# Substitutions in a minibinder against a Bacillaceae head-tail adaptor protein

Target, a head-tail adaptor protein from Bacillaceae (possibly a single domain): MMYLRQGKSSVEIGELRTKIDICVEGTEIDRKNGIQKTVYNSILTTRAKVIGESGKAFLGADRELHQVRKRVFLRKRRNLQLTEKHFIRLEDGYVYKIYSLNEYDVMFNELLLQRIEQ

Starting design, an 82-residue minibinder: SVEDYLKFFFKMIDSNDPGYAEEALDLLKEVGEMVQDNPEFQQVLMELKMLVMMMKSGDKEGKEKLAKILRKKVKELLKKNQ

Backbone model:
Amino acid sequence: MMYLRQGKSSVEIGELRTKIDICVEGTEIDRKNGIQKTVYNSILTTRAKVIGESGKAFLGADRELHQVRKRVFLRKRRNLQLTEKHFIRLEDGYVYKIYSLNEYDVMFNELLLQRIEQ
Amino acid sequence: SVEDYLKFFFKMIDSNDPGYAEEALDLLKEVGEMVQDNPEFQQVLMELKMLVMMMKSGDKEGKEKLAKILRKKVKELLKKNQ
């Protein structure tokens, strides 16, 4: 019979094509003003399935900002539990905050990412 | 399950993409934690790491020959531990 499941197909190896970095927040001294600045240091580089989404976000009442969002399918790891303290750097060089983490199947989590303003 | 993890491992090996080497080793480490008290399994996991090294080095033919042997060992081992 026809398979009618929305979006619950397994992730295939060929779809894990995008290299990503899982990062944690750190600090460095900003040479310009001598104050600490936020940096994101990679703790793991891996491959994932990345699907680009875009949407609009408003920055205050009078502004519109295109918000870059991504859907990422990432293999579960027993020795690394992703939390709000983790960030994802993608091949575009931008760092993304994880705003949703959901179990997708036995091997994969689904992450919804939002680019942070730097 | 261990079986699901090892099926995924062999898919990475079959891809012949050395970019999966780190992921494949991580997955084997996770399997090792799942079968921590099984020395026969631990020995097979060490042999599976050789497939990853062959993939990294570009020894495609050697990798395929060894993978065939190790698939059979893994299948027998999974049956034995059901």

The site combines the target's nonpolar Ile13, Leu16, Met107 and Phe108 with a basic stretch containing Arg47, Arg75, Arg77 and Arg78. The binder meets it with helix 1, helix 2 and the loop between them. All structures and binding effects here are computational predictions, with no experimental measurement behind them.

Each mutant is made from the incumbent, the best design so far, and compared with it. Substitutions always refer to the binder.

## Mutant 1

Q: What does Y20Q/D26E/E30F, all in helix 2, do to the starting design?

A: Predicted binding is greatly reduced, and no reliable pose emerges. In the incumbent, Tyr20 hydrogen-bonds to the backbone of target Ile13 and Leu16, while Asp26 and Glu30 form salt bridges with target Arg77 and Arg75, respectively. Glutamine lacks the ring and phenylalanine the charge, so either could be costly, though their effects cannot be separated.

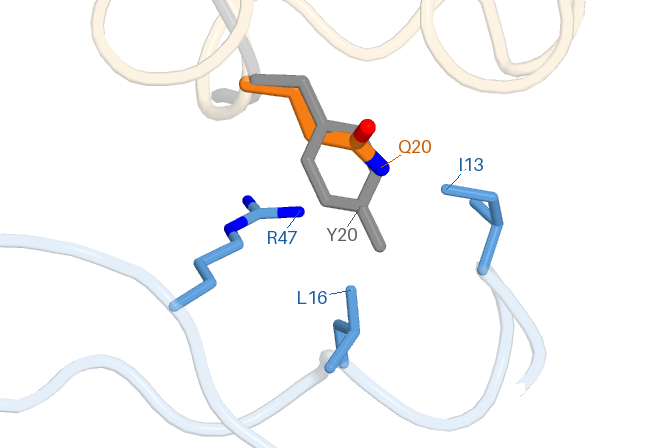
Y20Q overlaid on the incumbent's pose near target Ile13, Leu16 and Arg47, with the old side chain gray, the new one orange and target residues blue. In every panel, a dashed line is a polar contact in that particular model; a bond that most other predictions lack is treated as absent in the text.

## Mutant 2

Q: How does F8Y, in helix 1, fare?

A: It is computed to be unfavorable, and the binder's placement becomes uncertain. Phe8 nestles among target Ile13, Leu16, Arg75, Met107 and Phe108. Tyrosine adds only a hydroxyl, which suggests that this largely nonpolar pocket lacks either room or a hydrogen-bonding partner for it.

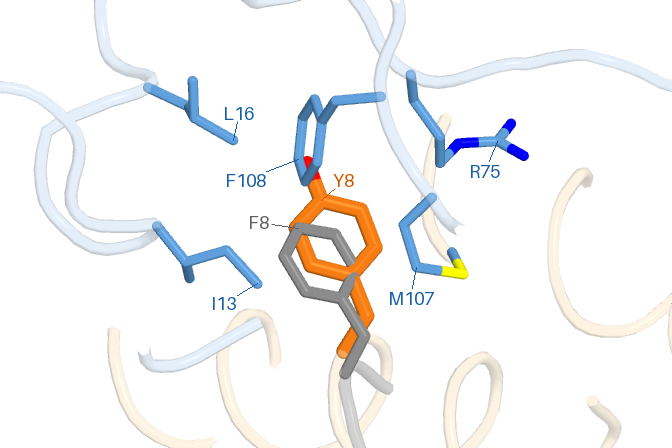
F8Y among target Ile13, Leu16, Arg75, Met107 and Phe108.

## Mutant 3

Q: What follows from D26I/E30M/M34G along helix 2?

A: Predicted binding is sharply reduced, with no dependable pose. The salt bridges from Asp26 and Glu30 become impossible, and glycine removes the side chain that Met34 rests against target Arg78. Glycine also tends to destabilize helices, so several causes are plausible.

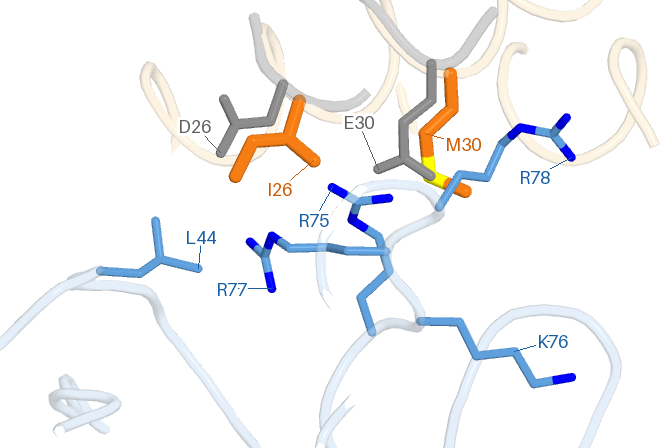
E30M and D26I overlaid on the incumbent's pose near target Arg75, Arg77 and Arg78.

## Mutant 4

Q: What is the effect of D17L/E33R/M34N, in the loop and helix 2?

A: The combination is computed to be strongly unfavorable and yields no trustworthy complex. Leucine cannot keep Asp17's salt bridge with target Arg47. Glu33 only grazes target Arg78, but arginine there could repel it, and asparagine offers it less nonpolar surface than Met34 does.

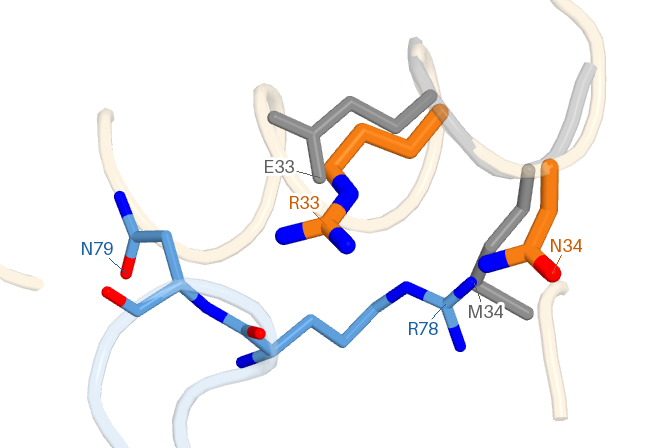
E33R and M34N overlaid on the incumbent's pose beside target Arg78 and Asn79.

## Mutant 5

Q: What happens with D4Y, near the start of helix 1?

A: Predicted binding is reduced. Asp4 hardly reaches target Val106 and Met107, whereas Tyr4 lies against both, and Asp26 gains a salt bridge with target Arg75. However, Phe8 loses its packing on that arginine, and Glu30 loses its hydrogen bond to the backbone of target Arg78. These distant losses may outweigh the gains, so the starting design remains the incumbent.

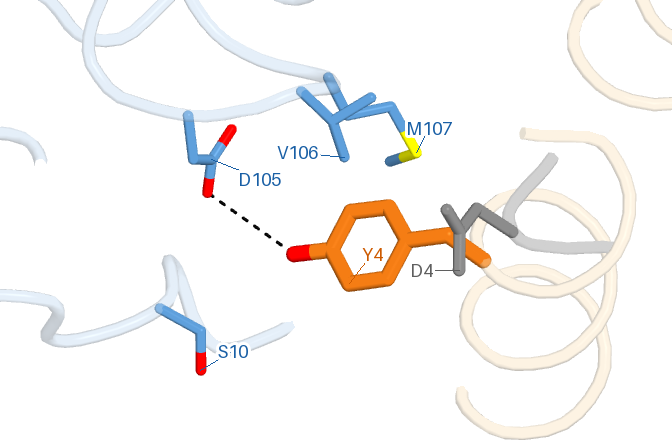
D4Y near target Val106 and Met107.

## Mutant 6

Q: How does D4Y/S15H/E23D, spanning helices 1 and 2, compare?

A: Predicted binding is improved, and this mutant becomes the incumbent. Tyr4 rests on target Val106, and His15 reaches target Ile13, where serine made no lasting contact. The shorter Asp23 keeps Glu23's salt bridges with target Arg75 and Arg77 but drops its hydrogen bond to target Thr46. Glu33 gains a salt bridge with target Arg78. Since D4Y alone is unfavorable, the gain apparently requires S15H, E23D or both.

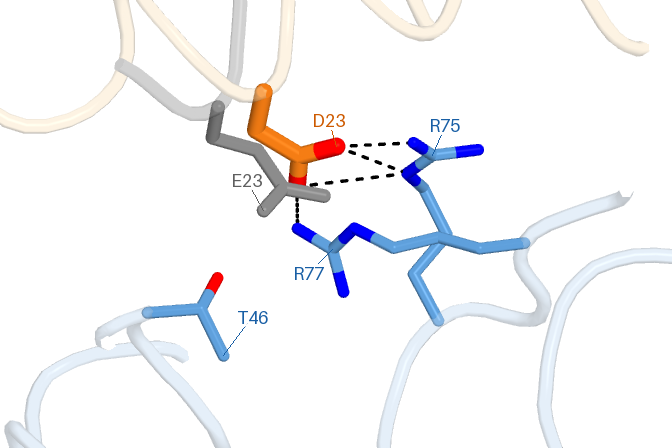
E23D beside target Thr46, Arg75 and Arg77.

## Mutant 7

Q: What does Y20F/D23E/E30L do in helix 2?

A: Predicted binding is much reduced, leaving the pose unresolved. Phenylalanine keeps Tyr20's ring but lacks the hydroxyl for bonding to the backbone of target Ile13 and Leu16. Leucine cannot replace Glu30's salt bridge with target Arg75. These seem likelier causes than Glu23, which the starting design accommodates.

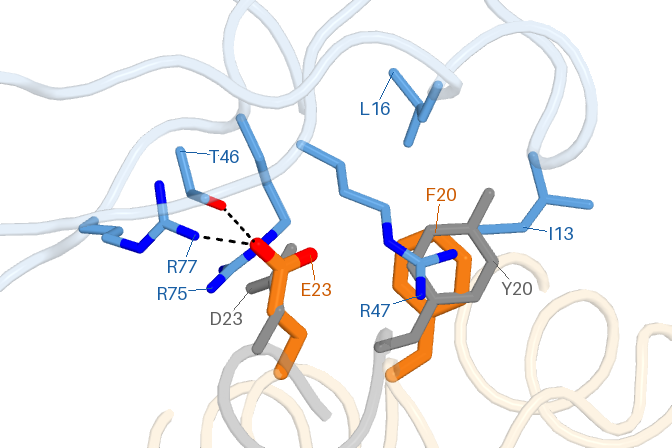
Y20F and D23E with target Ile13, Leu16, Thr46, Arg47, Arg75 and Arg77.

## Mutant 8

Q: What comes of K11L/G19W/E30R, across helices 1 and 2?

A: This set is computed to be highly unfavorable, with no credible docking. Lys11 lies against target Ile13, and Gly19 only brushes target Arg47, where tryptophan adds considerable bulk. Arg30 reverses a charge that paired with target Arg75, making repulsion a reasonable but untested explanation.

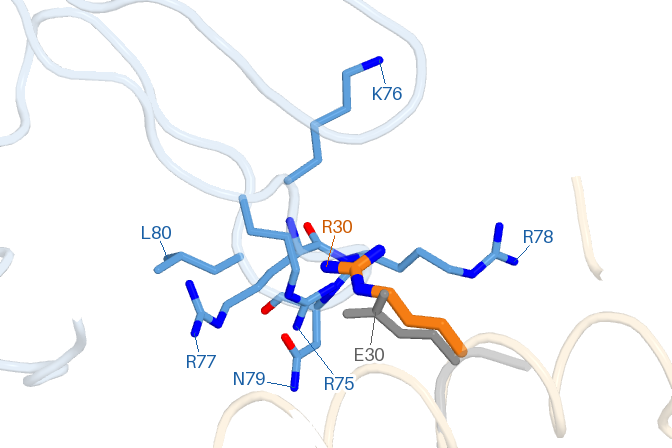
E30R overlaid on the incumbent's pose near target Arg75, Arg77 and Arg78.

## Mutant 9

Q: How does G19I, early in helix 2, affect the design?

A: It is computed to be favorable and joins the incumbent. Where glycine offered almost no surface, Ile19 packs against target Arg17 and Arg47, probably along their hydrocarbon stems. The binder's Asp17 switches its salt bridge from target Arg47 to Arg17, and Tyr20 loses its packing on Arg47. The binder's Glu22 gains a hydrogen bond to target Thr46 and a salt bridge with target Arg77. The benefit may come from both filling a gap and this rearrangement.

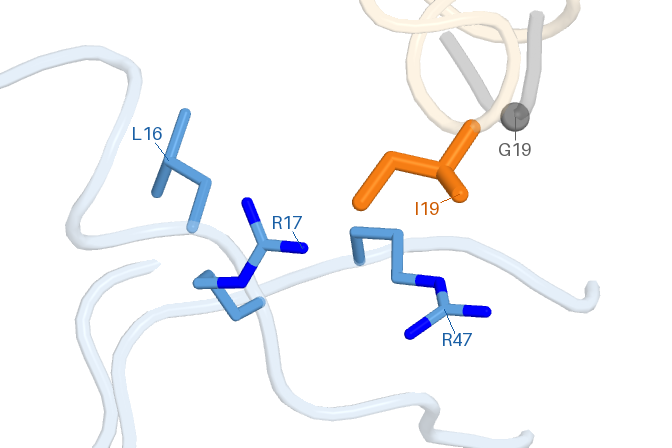
G19I beside target Leu16, Arg17 and Arg47.

## Mutant 10

Q: What is the result of Y5L/L6F/M12I in helix 1?

A: Predicted binding is improved, and all three substitutions are carried forward. The local contacts do not explain why: Leu5 meets target Met107 as Tyr5 did, position 6 still has no steady target contact, and Ile12 touches target Ile13 less than Met12 did.

Elsewhere, Tyr20 regains target Arg47, and Asp23 packs against and hydrogen-bonds to target Thr46. Ile19 loses target Arg17, and Glu22 loses its recent polar contacts. The helices may sit differently, but no single substitution can be credited.

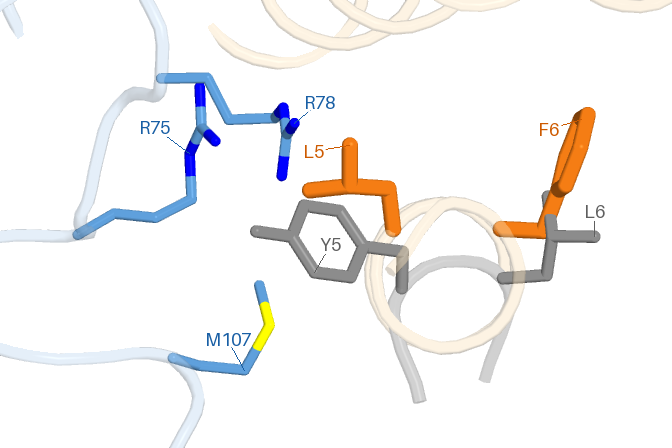
Y5L and L6F with target Arg75, Arg78 and Met107.

## Mutant 11

Q: How does the design respond to D23E/E30R/M34W in helix 2?

A: Predicted binding is heavily reduced, and no pose can be trusted. Asp23 now bonds to target Thr46, the Arg47 backbone and Arg77, an arrangement that a longer acid might disturb. Arg30 again brings positive charge toward target Arg75, while tryptophan may crowd target Arg78 where Met34 fits.

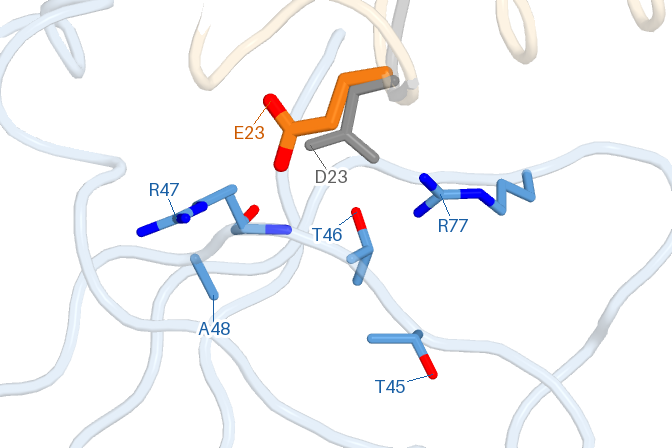
D23E overlaid on the incumbent's pose near target Thr46, Arg47 and Arg77.

## Mutant 12

Q: What does Y20M/D23Q/L27D, also in helix 2, bring?

A: The change is computed to be very unfavorable, with no convincing pose. Methionine lacks Tyr20's ring and hydroxyl, and Gln23 cannot form a salt bridge with target Arg77. Asp27 adds an acid near target Arg75 but sacrifices Leu27's nonpolar packing against it. Any benefit from that charge is evidently insufficient.

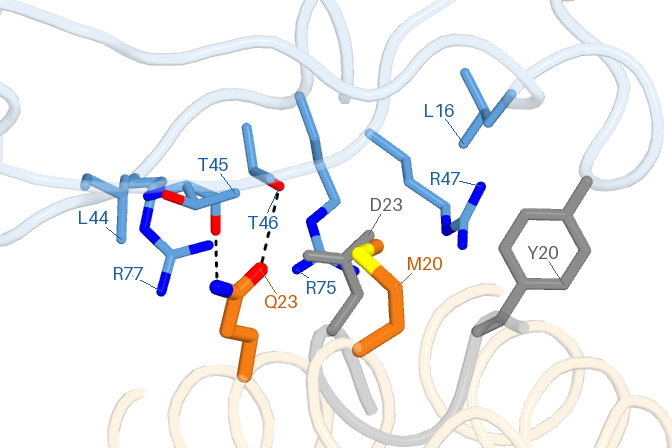
D23Q and Y20M near target Leu16, Thr46, Arg47, Arg75 and Arg77.

## Mutant 13

Q: Where does Y20M/E33F/M34Y, along helix 2, leave the design?

A: Predicted binding is again greatly reduced, and the complex is poorly defined. Glu33 only skims target Asn79, while Met34 lies against target Arg78; both become bulky aromatics. Losing Tyr20's hydrogen bonds to the backbone of target Ile13 and Leu16 is a plausible cause, although Y20M is not isolated.

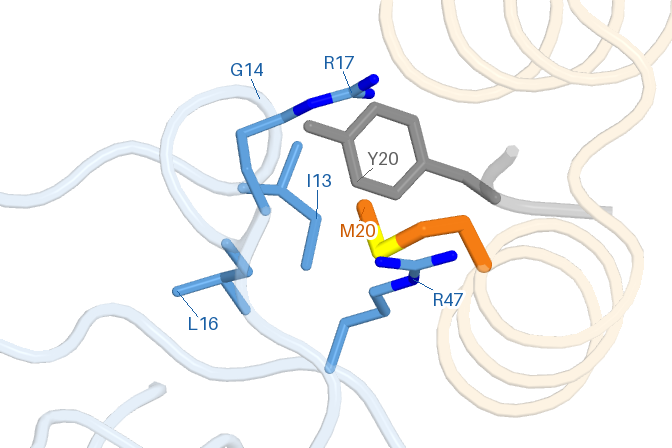
Y20M near target Ile13, Leu16 and Arg47.

## Mutant 14

Q: What does F8N do in helix 1?

A: It is computed to be strongly unfavorable, with no reliable placement. The incumbent's Phe8 fits against target Ile13, Arg75, Met107 and Phe108. Small, polar asparagine would probably leave that space underfilled. Together with F8Y, this suggests a need for a large side chain without a polar group.

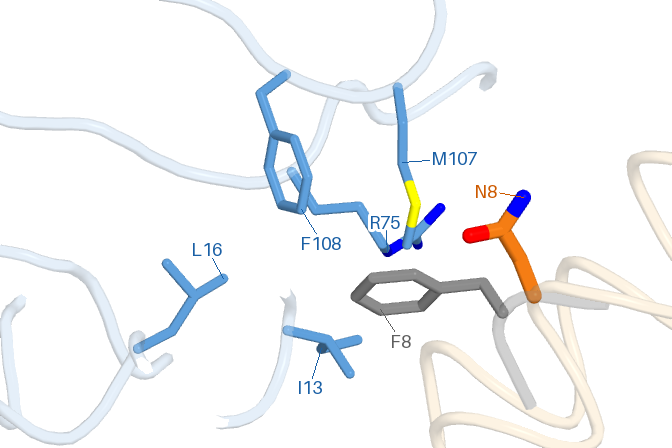
F8N among target Ile13, Leu16, Arg75, Met107 and Phe108.

## Mutant 15

Q: How does D23S/D26N/E33A, in helix 2, turn out?

A: Predicted binding is steeply reduced, and the pose is uncertain. Asp23 pairs with target Arg77 and Asp26 with target Arg75 and Arg77, while Glu33 is peripheral. Serine and asparagine can still hydrogen-bond, so the result suggests that negative charge itself matters here.

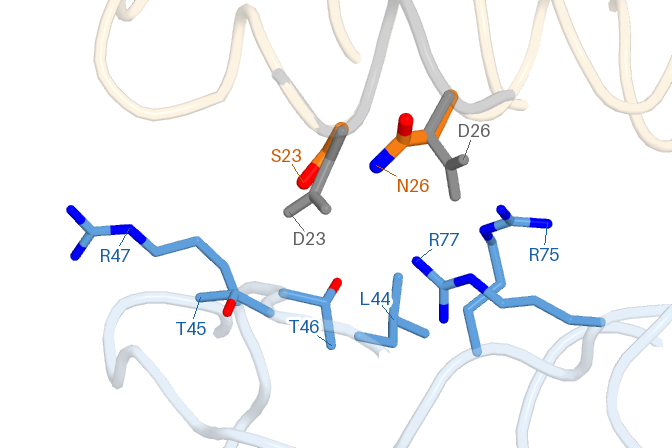
D23S and D26N overlaid on the incumbent's pose near target Thr46, Arg75 and Arg77.

## Mutant 16

Q: What is the outcome of F8H/K11Y/I12M in helix 1?

A: The trio is computed to be highly unfavorable, giving no dependable complex. Histidine puts a smaller, more polar ring in Phe8's pocket, consistent with the other losses there. Tyrosine in place of Lys11 might also crowd target Ile13. Met12, present in earlier incumbents, is a less likely cause.

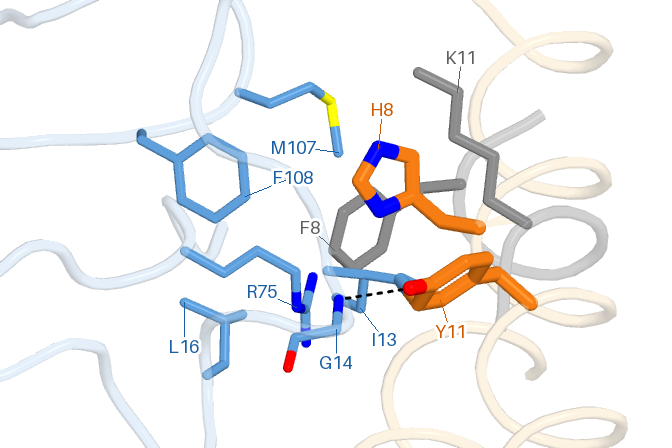
F8H and K11Y near target Ile13, Leu16, Met107 and Phe108.

## The best design and what this target wants

Mutant 10 is the best overall, carrying D4Y/Y5L/L6F/M12I/S15H/G19I/E23D. Its predicted binding is greatly improved over the start, and its interface is modelled with confidence.

Final design: SVEYLFKFFFKIIDHNDPIYAEDALDLLKEVGEMVQDNPEFQQVLMELKMLVMMMKSGDKEGKEKLAKILRKKVKELLKKNQ

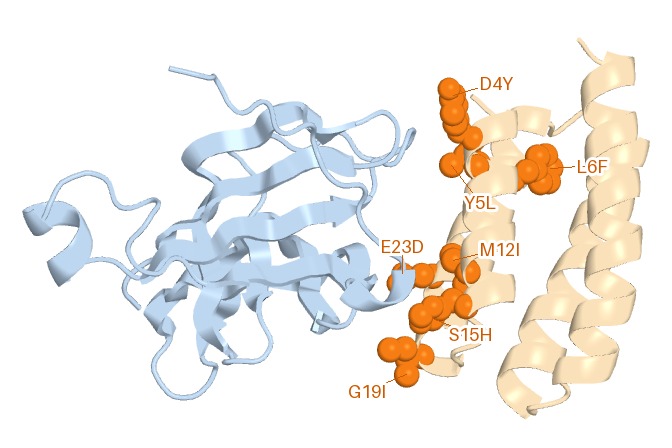
The final complex, with the target pale blue, the binder pale orange and side chains that differ from the start as orange spheres.

The predictions favor phenylalanine at binder position 8, against target Ile13, Met107 and Phe108, and isoleucine rather than glycine at 19, against target Arg47. Single substitutions support both choices. They also favor keeping Tyr20, which combines packing with hydrogen bonds to the backbone of target Ile13 and Leu16.

Along helix 2, the favored pattern is acidic Asp23, Asp26 and Glu30 facing target Arg75 and Arg77, with nonpolar Leu27 and Met34 against target Arg75 and Arg78. The evidence for these and for Tyr20 comes from combined substitutions, so their individual contributions are uncertain. At the edges, binder Tyr4 and Leu5 cover target Val106 and Met107, Lys11 and His15 meet target Ile13, and Asp17 pairs with target Arg17.

The predictions argue against polar groups at position 8, replacing Tyr20, and neutralizing or reversing the acids that face the target's arginines. They also discourage judging a substitution by its own new contacts, since added packing in one place can come with losses in another.